An antibody Fv against the molybdopterin synthase sulfur carrier subunit

The most distinctive residue of the site was the target's C-terminal glycine, which had no side chain and could be held only by its backbone. The target was the molybdopterin synthase sulfur carrier subunit from Alphaproteobacteria, and the binder was an antibody Fv. All structures and binding effects described here were computed, not measured.

Target sequence: MIIKYFSWVKDIVGKSEETISISPDIDTPEKLIDFLITKNEQYKKAFSKRATIKVAQNKIYISKSTKIKNDDEIAFFPPVTGG

Starting design: VH: EVQLVQSGAEVKKPGSSVKVSCKASGGSLSDYAISWVRQAPGQGLEWMGVILTMFTAPDYAQKFQGRVTITADESTSTAYMELSSLRSEDTAVYYCARIGDLDSMHTAYYWGQGTLVTVSS VL: NFMLTQPHSVSESPGKTVTISCTRSSGSIDSQYVQWYQQRPGSAPTTVIYRNDERPSGVPDRFSGSIDSSSNSASLTISGLKTEDEADYYCQSFDETSMEVVFGGGTKLTVL

Predicted structure:
């Protein structure tokens, strides 16, 4: 799985991209966030307000309950806050 | 230099729809968000919604949910805002604004010239 | 949801300094960035401050932004006032709860 981070999510996690292998049981963005939070305090801080973070699957905006696979590209990005 | 050029003024009847276009000139909509803001005569700015073009990810103000549709066509560098079930209180100038890329999603550097929509019976 | 409250109008003489306030009604002003827009009569808005205190290229350094956590407010300060600064000014922030952009009511600046 390729995971990309944007904006302040990227800044807090400390990387723009990573490749990980996940269990088949981690099949939604909600479950993926639950896993990422266990990695360290930076991930826990980045996802502390998970309701504000949006997700794309293979460049398509999805809900946090949409089914995902280990060969997907997942993007985490904040909402647009400017004007 | 980027310019946002909006479609011309429109006069509409109550219950109809309007679709306003916003074309980027000298630049692209790719990797940017397009916000829509309206201003009724003598009133302040009111946010309607935004589209993040990279992921085709629109967000709408709750006030307009169900009446507004925001889209983008990257091949023509044009964004659209469609407002349905028009009422007289929808009479306003409608602005588009190009928000920064995914790392600058709080800065509107470029604003369109505005489109006057008048709703009258 | 929160509101951003601005004074309806402010006035000051050329060469002087004016401060326009923007008070957040609930939740912390520190939770999200504040932007400031200038709108001259008959024109589209333009950005004069973003990310609380940063200026876009081409905006004079006599425009400055600040945050006061104790009063839960943002401020736009314009020093060395010029007649061309006569405009409406809007603050803008983001409501994390409703996921909406929020504008202040606007302030008419008169330069007398």
């Amino acid at each position: 799985m390729i995971i990309k981070y944007f904006s302040w999510v990227k800044d807090i996690v400390g990387k723009s991209e990573e490749t990980i292998s996940i269990s088949p049981d981690i099949d939604t963005p909600e479950k993926l966030i639950d896993f990422l939070i266990t990695k360290n305090e930076q991930y826990k801080k980045a996802f502390s307000k998970r309701a504000t973070i949006k997700v794309a699957q293979n460049k398509i905006y999805i809900s946090k309950s949409t089914k995902i696979k280990n060969d997907d590209e997942i993007a985490f990005f904040p909402p647009v806050t400017g004007g | 230099e980027v310019q946002l050029v909006q479609s011309g003024a429109e006069v509409k009847k109550p219950g109809s729809s309007v679709k306003v276009s916003c074309k980027a000139s000298g630049g692209s909509l790719s990797d940017y968000a397009i916000s829509w803001v309206r201003q009724a005569p003598g009133q302040g700015l009111e946010w309607m919604g935004v589209i993040l073009t990279m992921f085709t990810a629109p967000d709408y103000a709750q006030k307009f949910q169900g009446r507004v549709t925001i889209t983008a066509d990257e091949s023509t560098s044009t964004a659209y805002m469609e407002l349905s079930s028009l009422r007289s209180e929808d009479t306003a100038v409608y602005y588009c604004a190009r928000i920064g890329d995914l790392d600058s999603m709080h800065t509107a550097y470029y604003w369109g010239q505005g489109t006057l929509v008048t709703v009258s019976s | 949801n929160f509101m951003l409250t601005q004074p309806h109008s402010v006035s000051e003489s050329p060469g002087k300094t004016v401060t326009i306030s923007c008070t957040r009604s609930s939740g912390s002003i520190d939770s999200q960035y504040v932007q400031w827009y200038q709108q001259r009569p008959g024109s589209a808005p333009t950005t004069v401050i973003y990310r609380n205190d940063e200026r876009p290229s081409g905006v004079p350094d006599r425009f400055s932004g600040s945050i006061d956590s104790s009063s839960n407010s943002a401020s736009l300060t314009i020093s060395g006032l010029k007649t061309e600064d006569e405009a409406d000014y809007y603050c803008q922030s983001f409501d994390e709860t409703s996921m909406e952009v929020v504008f202040g009511g606007g302030t008419k600046l008169t330069v007398l």

Numbering runs sequentially along each chain, without an antibody scheme. Binder residues are marked heavy or light, and unmarked residues belong to the target.

At the start, heavy S35, light Y37 and light Q92 hydrogen-bonded to the backbone of the terminal G83. Further up this tail, the backbone of heavy M105 paired with T81 and G82, and nonpolar heavy-chain residues surrounded V80. Heavy F55 lay against a largely hydrophobic patch that included F6 and F77, while heavy D103, heavy D59 and light E96 formed salt bridges with K10, K54 and K49, respectively. This design was the initial running best.

The first candidate, heavy D103L with light E96S/M99T, was predicted to impair binding severely. Heavy D103 in CDR-H3 had held K10 and the S7 backbone, while in CDR-L3, light E96 had paired with K49 and light M99 had rested on T52 and P79. The candidate could not be placed reliably, so its contacts were unknown. Losing acidic partners for the lysines was a plausible cause.

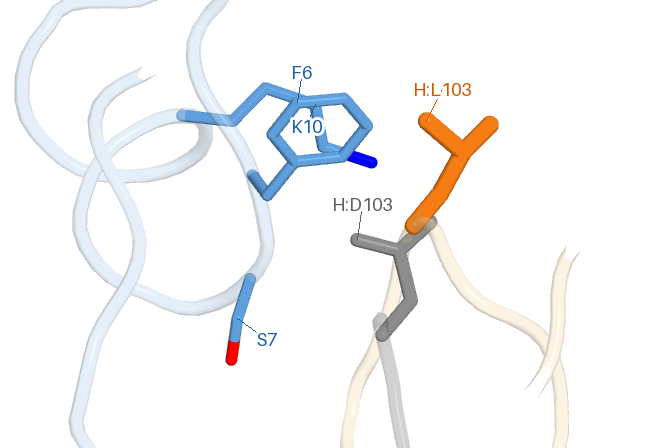
Heavy D103L is shown with the old side chain in gray, the new one in orange, and target F6, S7 and K10 in blue. Dashes in these pictures mark polar contacts in a single prediction; the description keeps to bonds found in a majority of the models.

With heavy H106D/T107D and light E96D, the modelled interface deteriorated sharply. Heavy H106 and heavy T107, both in CDR-H3, had only grazed the tail. No dependable structure emerged, but the new negative charges may have been unwelcome near the target's terminal carboxylate, and the shorter light-chain acid may have fallen short of K49.

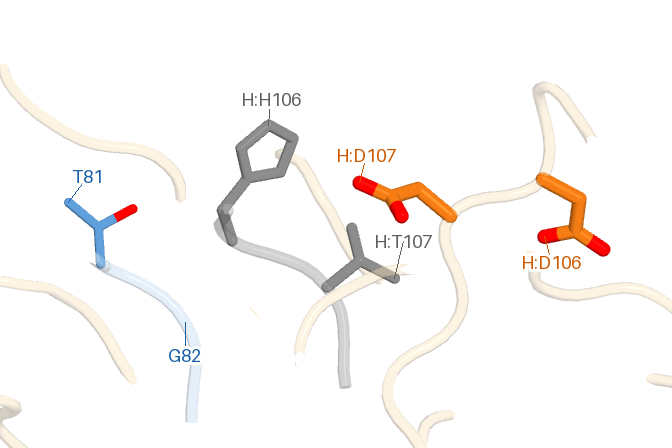
Heavy H106D/T107D is overlaid on the earlier design's pose beside target T81 and G82.

Heavy S35R/D59A with light V101T was also predicted to impair binding greatly. Heavy S35 in CDR-H1 and light V101 in CDR-L3 had both touched G83, and heavy D59 in CDR-H2 had paired with K54. Arginine may have crowded the tail, and alanine could form no salt bridge, but the new arrangement was too uncertain to distinguish these explanations.

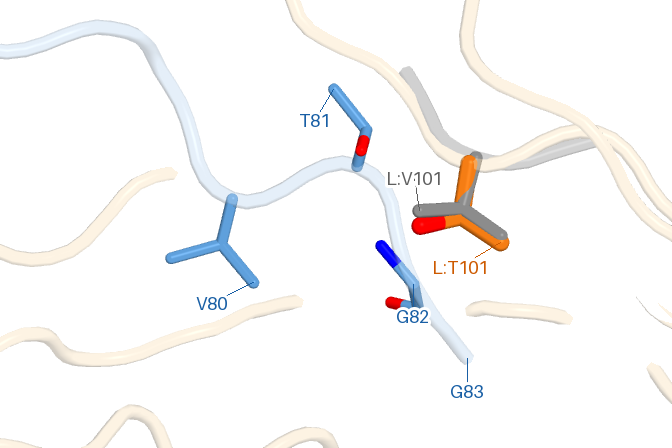
Light V101T is laid onto the earlier pose, with target V80 through G83.

Heavy F55V, tried alone, made the modelled interface deteriorate badly. This CDR-H2 phenylalanine had contacted F6, A56, K59, A75 and F77, and without it the binder found no convincing position. Valine, although hydrophobic, was probably too small to cover the surface that the ring had spanned.

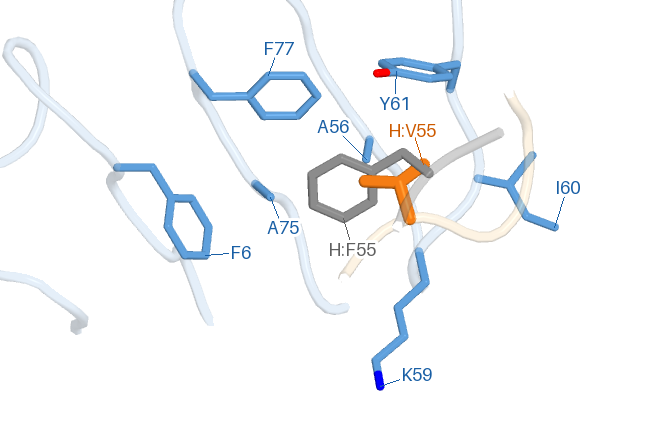
Heavy F55V appears among target F6, A56, K59, Y61, A75 and F77.

The next candidate combined heavy F55I/L102F with light F94L and was predicted to impair binding severely. Besides changing the same ring, it altered heavy L102, which had touched F6 from CDR-H3, and light F94, which had lain against P79 and T81 from CDR-L3. Its placement was unresolved. Since every replacement was nonpolar, the result suggested that shape mattered as well as hydrophobicity.

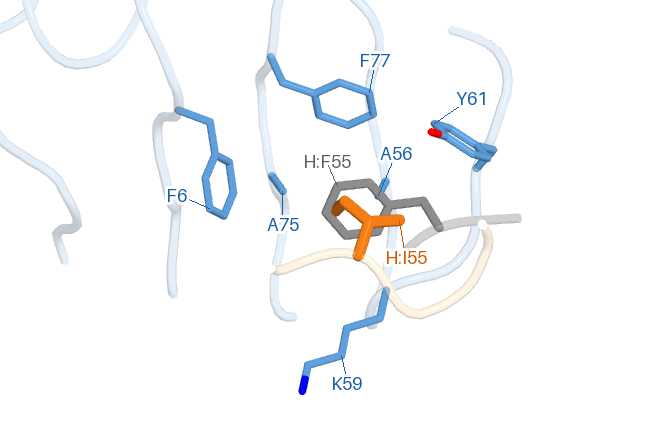
Heavy F55I is drawn with target F6, A56, K59, Y61, A75 and F77.

Heavy A57I/I99Y with light F94K brought a large deterioration of the modelled interface. Heavy A57 in CDR-H2 had touched Y61, and heavy I99 in CDR-H3 had touched V80 and G83. No trustworthy pose remained to inspect. Extra bulk at either position, or a charge where the light-chain ring had met P79, could have been responsible.

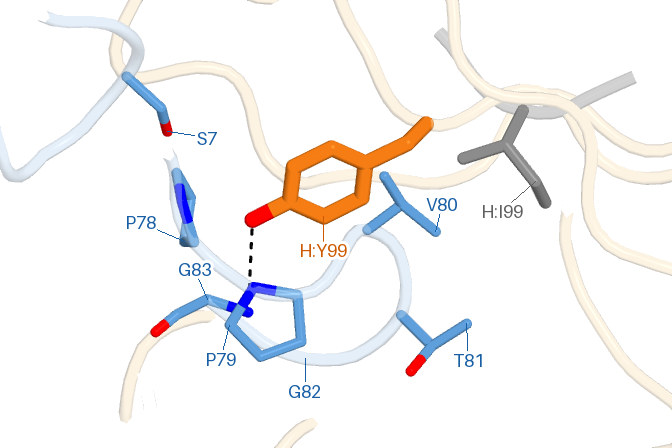
Heavy I99Y is shown with target S7 and P78 through G83.

Heavy D103E with light Q92M/M99V left predicted binding about the same, and the starting design remained the running best. The glutamate kept the bonds to S7 and K10, and the valine still touched P79, though not T52. Light M92 in CDR-L3 lost the glutamine's grip on the tail, and heavy S35 and light Y37 lost their hydrogen bonds to G83. New packing may have compensated, as heavy A57 and heavy L102 met F77 and heavy H106 met G83.

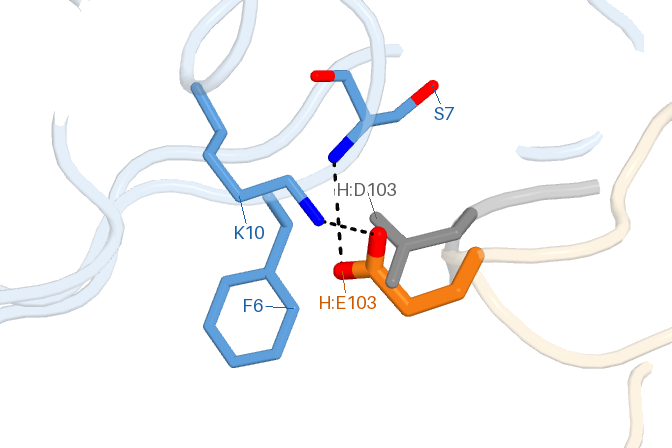
Heavy D103E appears beside target F6, S7 and K10.

Heavy A57S/P58I with light Q32N was predicted to improve binding and became the running best. Heavy S57 kept the contact with Y61, reached F77 and hydrogen-bonded to K54, while heavy H106 gained a hydrogen bond to T81. Heavy position 58 made no stable contact before or after, and light position 32 in CDR-L1 still only brushed T81. A small hydroxyl group beside a lysine offered the most visible explanation, although the serine was never tested alone. All three replacements were carried forward.

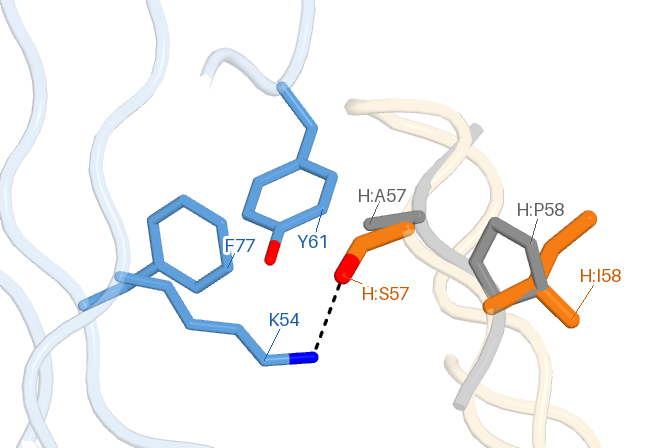
Heavy A57S/P58I is drawn with target K54, Y61 and F77.

When heavy V50L/T56E and light S31Y were added, the modelled interface deteriorated greatly. In CDR-H2, heavy L50 still touched V80, and heavy E56 skimmed I60 as well as Y61. Light Y31 in CDR-L1 lost the serine's faint contact with K49. Elsewhere, hydrogen bonds from heavy D103 to S7 and from heavy H106 to T81 disappeared, as did packing of light Q92 against G83. The larger leucine may have nudged the tail, but the contacts identified no single cause.

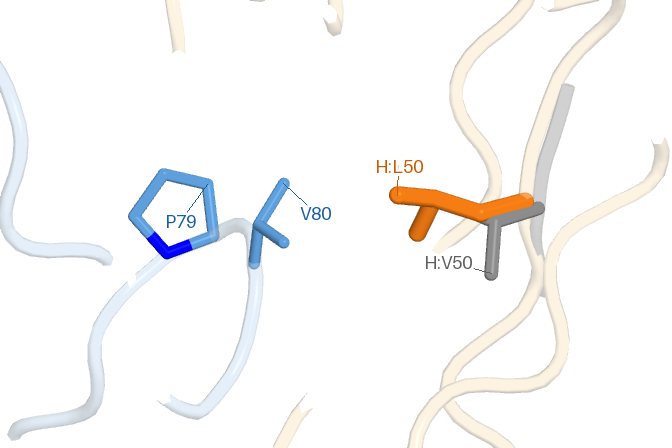
Heavy V50L is shown next to target P79 and V80.

On its own, heavy I99T was predicted to impair binding severely. In the running best, the isoleucine had pressed against V80 and G82, whereas the threonine candidate had no well-defined pose. A smaller, more polar side chain probably made a poor neighbour for the target's valine.

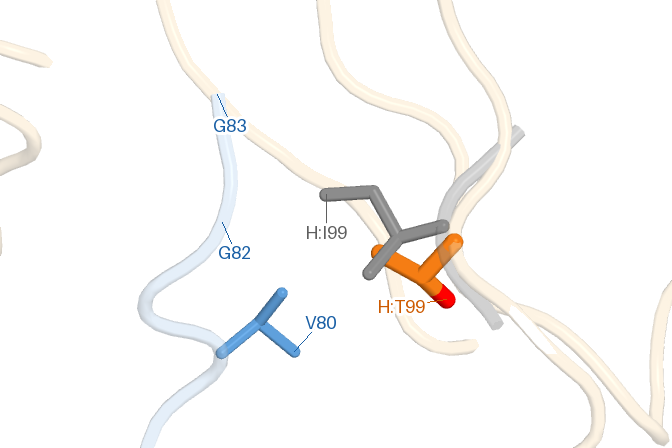
Heavy I99T is superimposed on the earlier pose, with target V80, G82 and G83.

Heavy D103Y caused the modelled interface to deteriorate sharply. The tyrosine leaned on F6 and made a backbone hydrogen bond to K10, but the salt bridge and the bond to S7 were gone. The binder shifted, gaining some packing while losing hydrogen bonds from heavy S35 and heavy H106 to the tail. Together with the earlier leucine and glutamate candidates, this suggested that the position needed an acid.

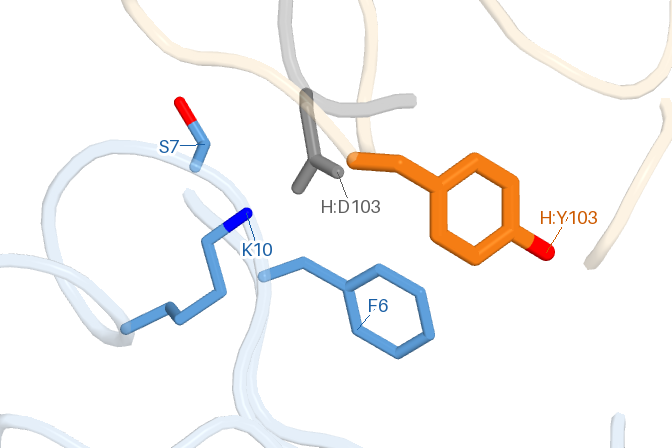
Heavy D103Y is drawn beside target F6, S7 and K10.

A candidate carrying heavy F55V with light Q35N/E96Q was predicted to impair binding greatly. Light Q35 in CDR-L1 had only grazed T81 and G82, while light E96 had engaged K49 and T52. The new contacts could not be established. Because heavy F55V had already been damaging alone, the result said little about the light-chain replacements.

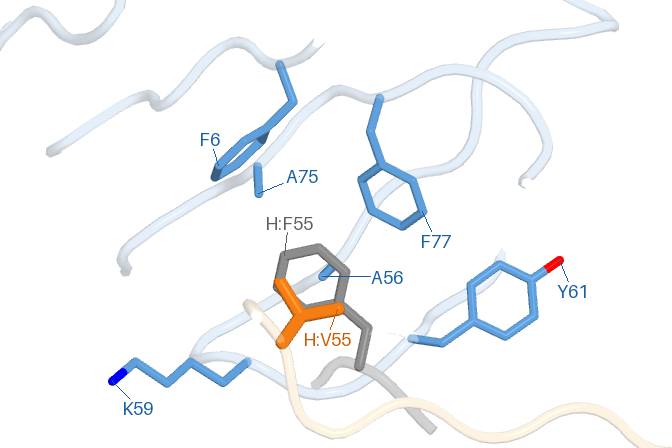
Heavy F55V is shown with target F6, A56, K59, Y61, A75 and F77.

With heavy A33I/F55V and light N32L, the modelled interface again deteriorated badly. Heavy A33 in CDR-H1 had sat against V80, and light N32 had lightly touched T81. No reliable placement was found. Isoleucine might have crowded V80, but the missing ring could have been enough.

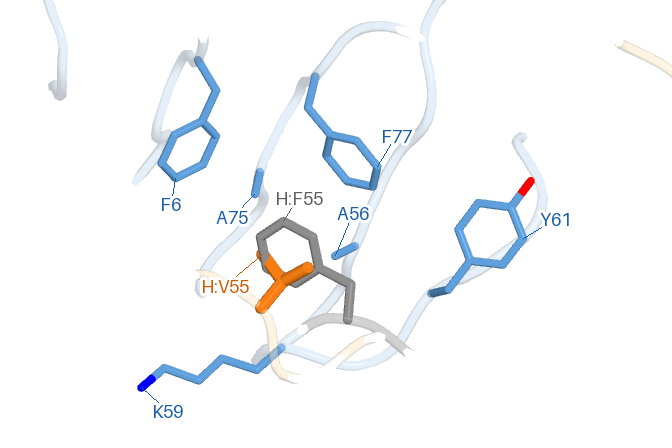
Target F6, A56, K59, Y61, A75 and F77 are drawn around heavy F55V.

The single replacement light F94Y improved the modelled interface and was kept in the running best. The tyrosine lay against P79 and T81 just as the phenylalanine had, consistent with the favourable way aromatic rings meet proline. Its hydroxyl gained no identified partner, while heavy H106 lost its hydrogen bond to T81 and light Q92 its packing against G83. The contacts therefore did not explain the gain.

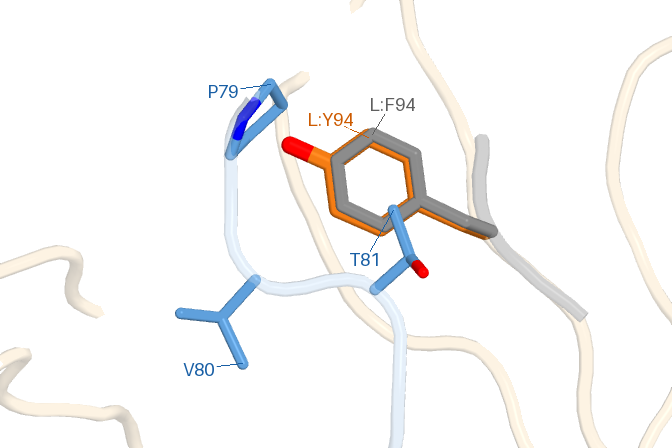
Light F94Y appears with target P79, V80 and T81.

Light M99L was predicted to impair binding. The methionine had reached P79, whereas the leucine made no lasting contact, and heavy M105 also lost its packing against V80. Valine had retained the P79 contact in an earlier combination, so the difficulty probably lay in how leucine fitted and not in length alone.

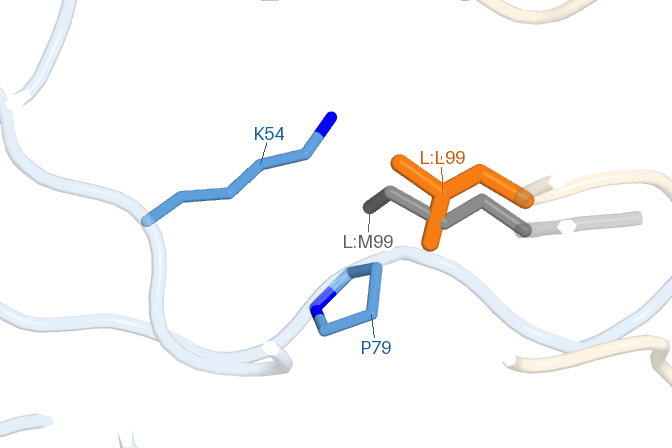
Light M99L is shown near target K54 and P79.

Heavy M105S produced a large deterioration of the modelled interface. This CDR-H3 methionine had covered V80 while its backbone bonded to T81 and G82. The serine instead hydrogen-bonded to D11 in a shifted pose. Despite new contacts elsewhere, heavy S35 lost its bond to G83, heavy D103 its bond to S7, and heavy S57 its packing against F77. The nonpolar side chain had probably helped align the loop's backbone with the tail.

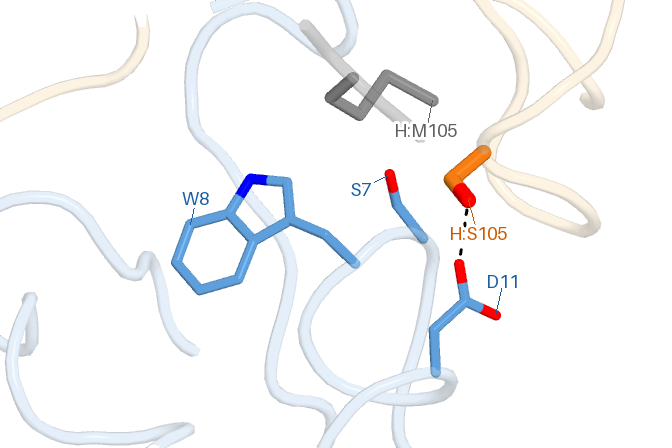
Heavy M105S is shown with the old binder laid onto the new pose, beside target S7, W8 and D11.

The overall best design carried heavy A57S/P58I and light Q32N/F94Y. Together these replacements were predicted to improve binding greatly over the start, although confidence in the modelled interface was only moderate.

Final design: VH: EVQLVQSGAEVKKPGSSVKVSCKASGGSLSDYAISWVRQAPGQGLEWMGVILTMFTSIDYAQKFQGRVTITADESTSTAYMELSSLRSEDTAVYYCARIGDLDSMHTAYYWGQGTLVTVSS VL: NFMLTQPHSVSESPGKTVTISCTRSSGSIDSNYVQWYQQRPGSAPTTVIYRNDERPSGVPDRFSGSIDSSSNSASLTISGLKTEDEADYYCQSYDETSMEVVFGGGTKLTVL

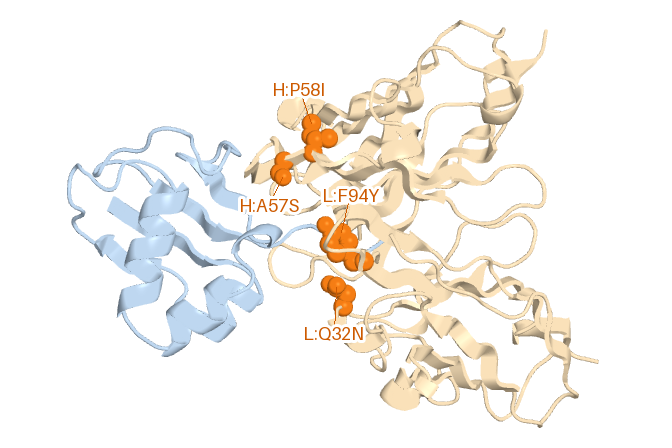
The whole final complex is shown with the target in pale blue, the binder in pale orange, and side chains that differ from the start as orange spheres.

The predictions favoured a binder that held the target's tail by its backbone, through heavy S35, light Y37, light Q92 and the main chain of heavy M105. Around V80 they favoured well-fitted nonpolar side chains, especially heavy I99 and heavy M105, and against P79 they favoured light Y94 and light M99. The patch around F6 and F77 was best served by the ring of heavy F55, with a small polar serine nearby at heavy 57. Acids faced the lysines, with the clearest support at heavy 103 and less direct support at heavy 59 and light 96. The changes to avoid were shrinking heavy F55, putting small polar residues at heavy 99 or heavy 105, removing the charge at heavy 103, placing leucine at light 99 and, more tentatively, adding much bulk or charge around the tail.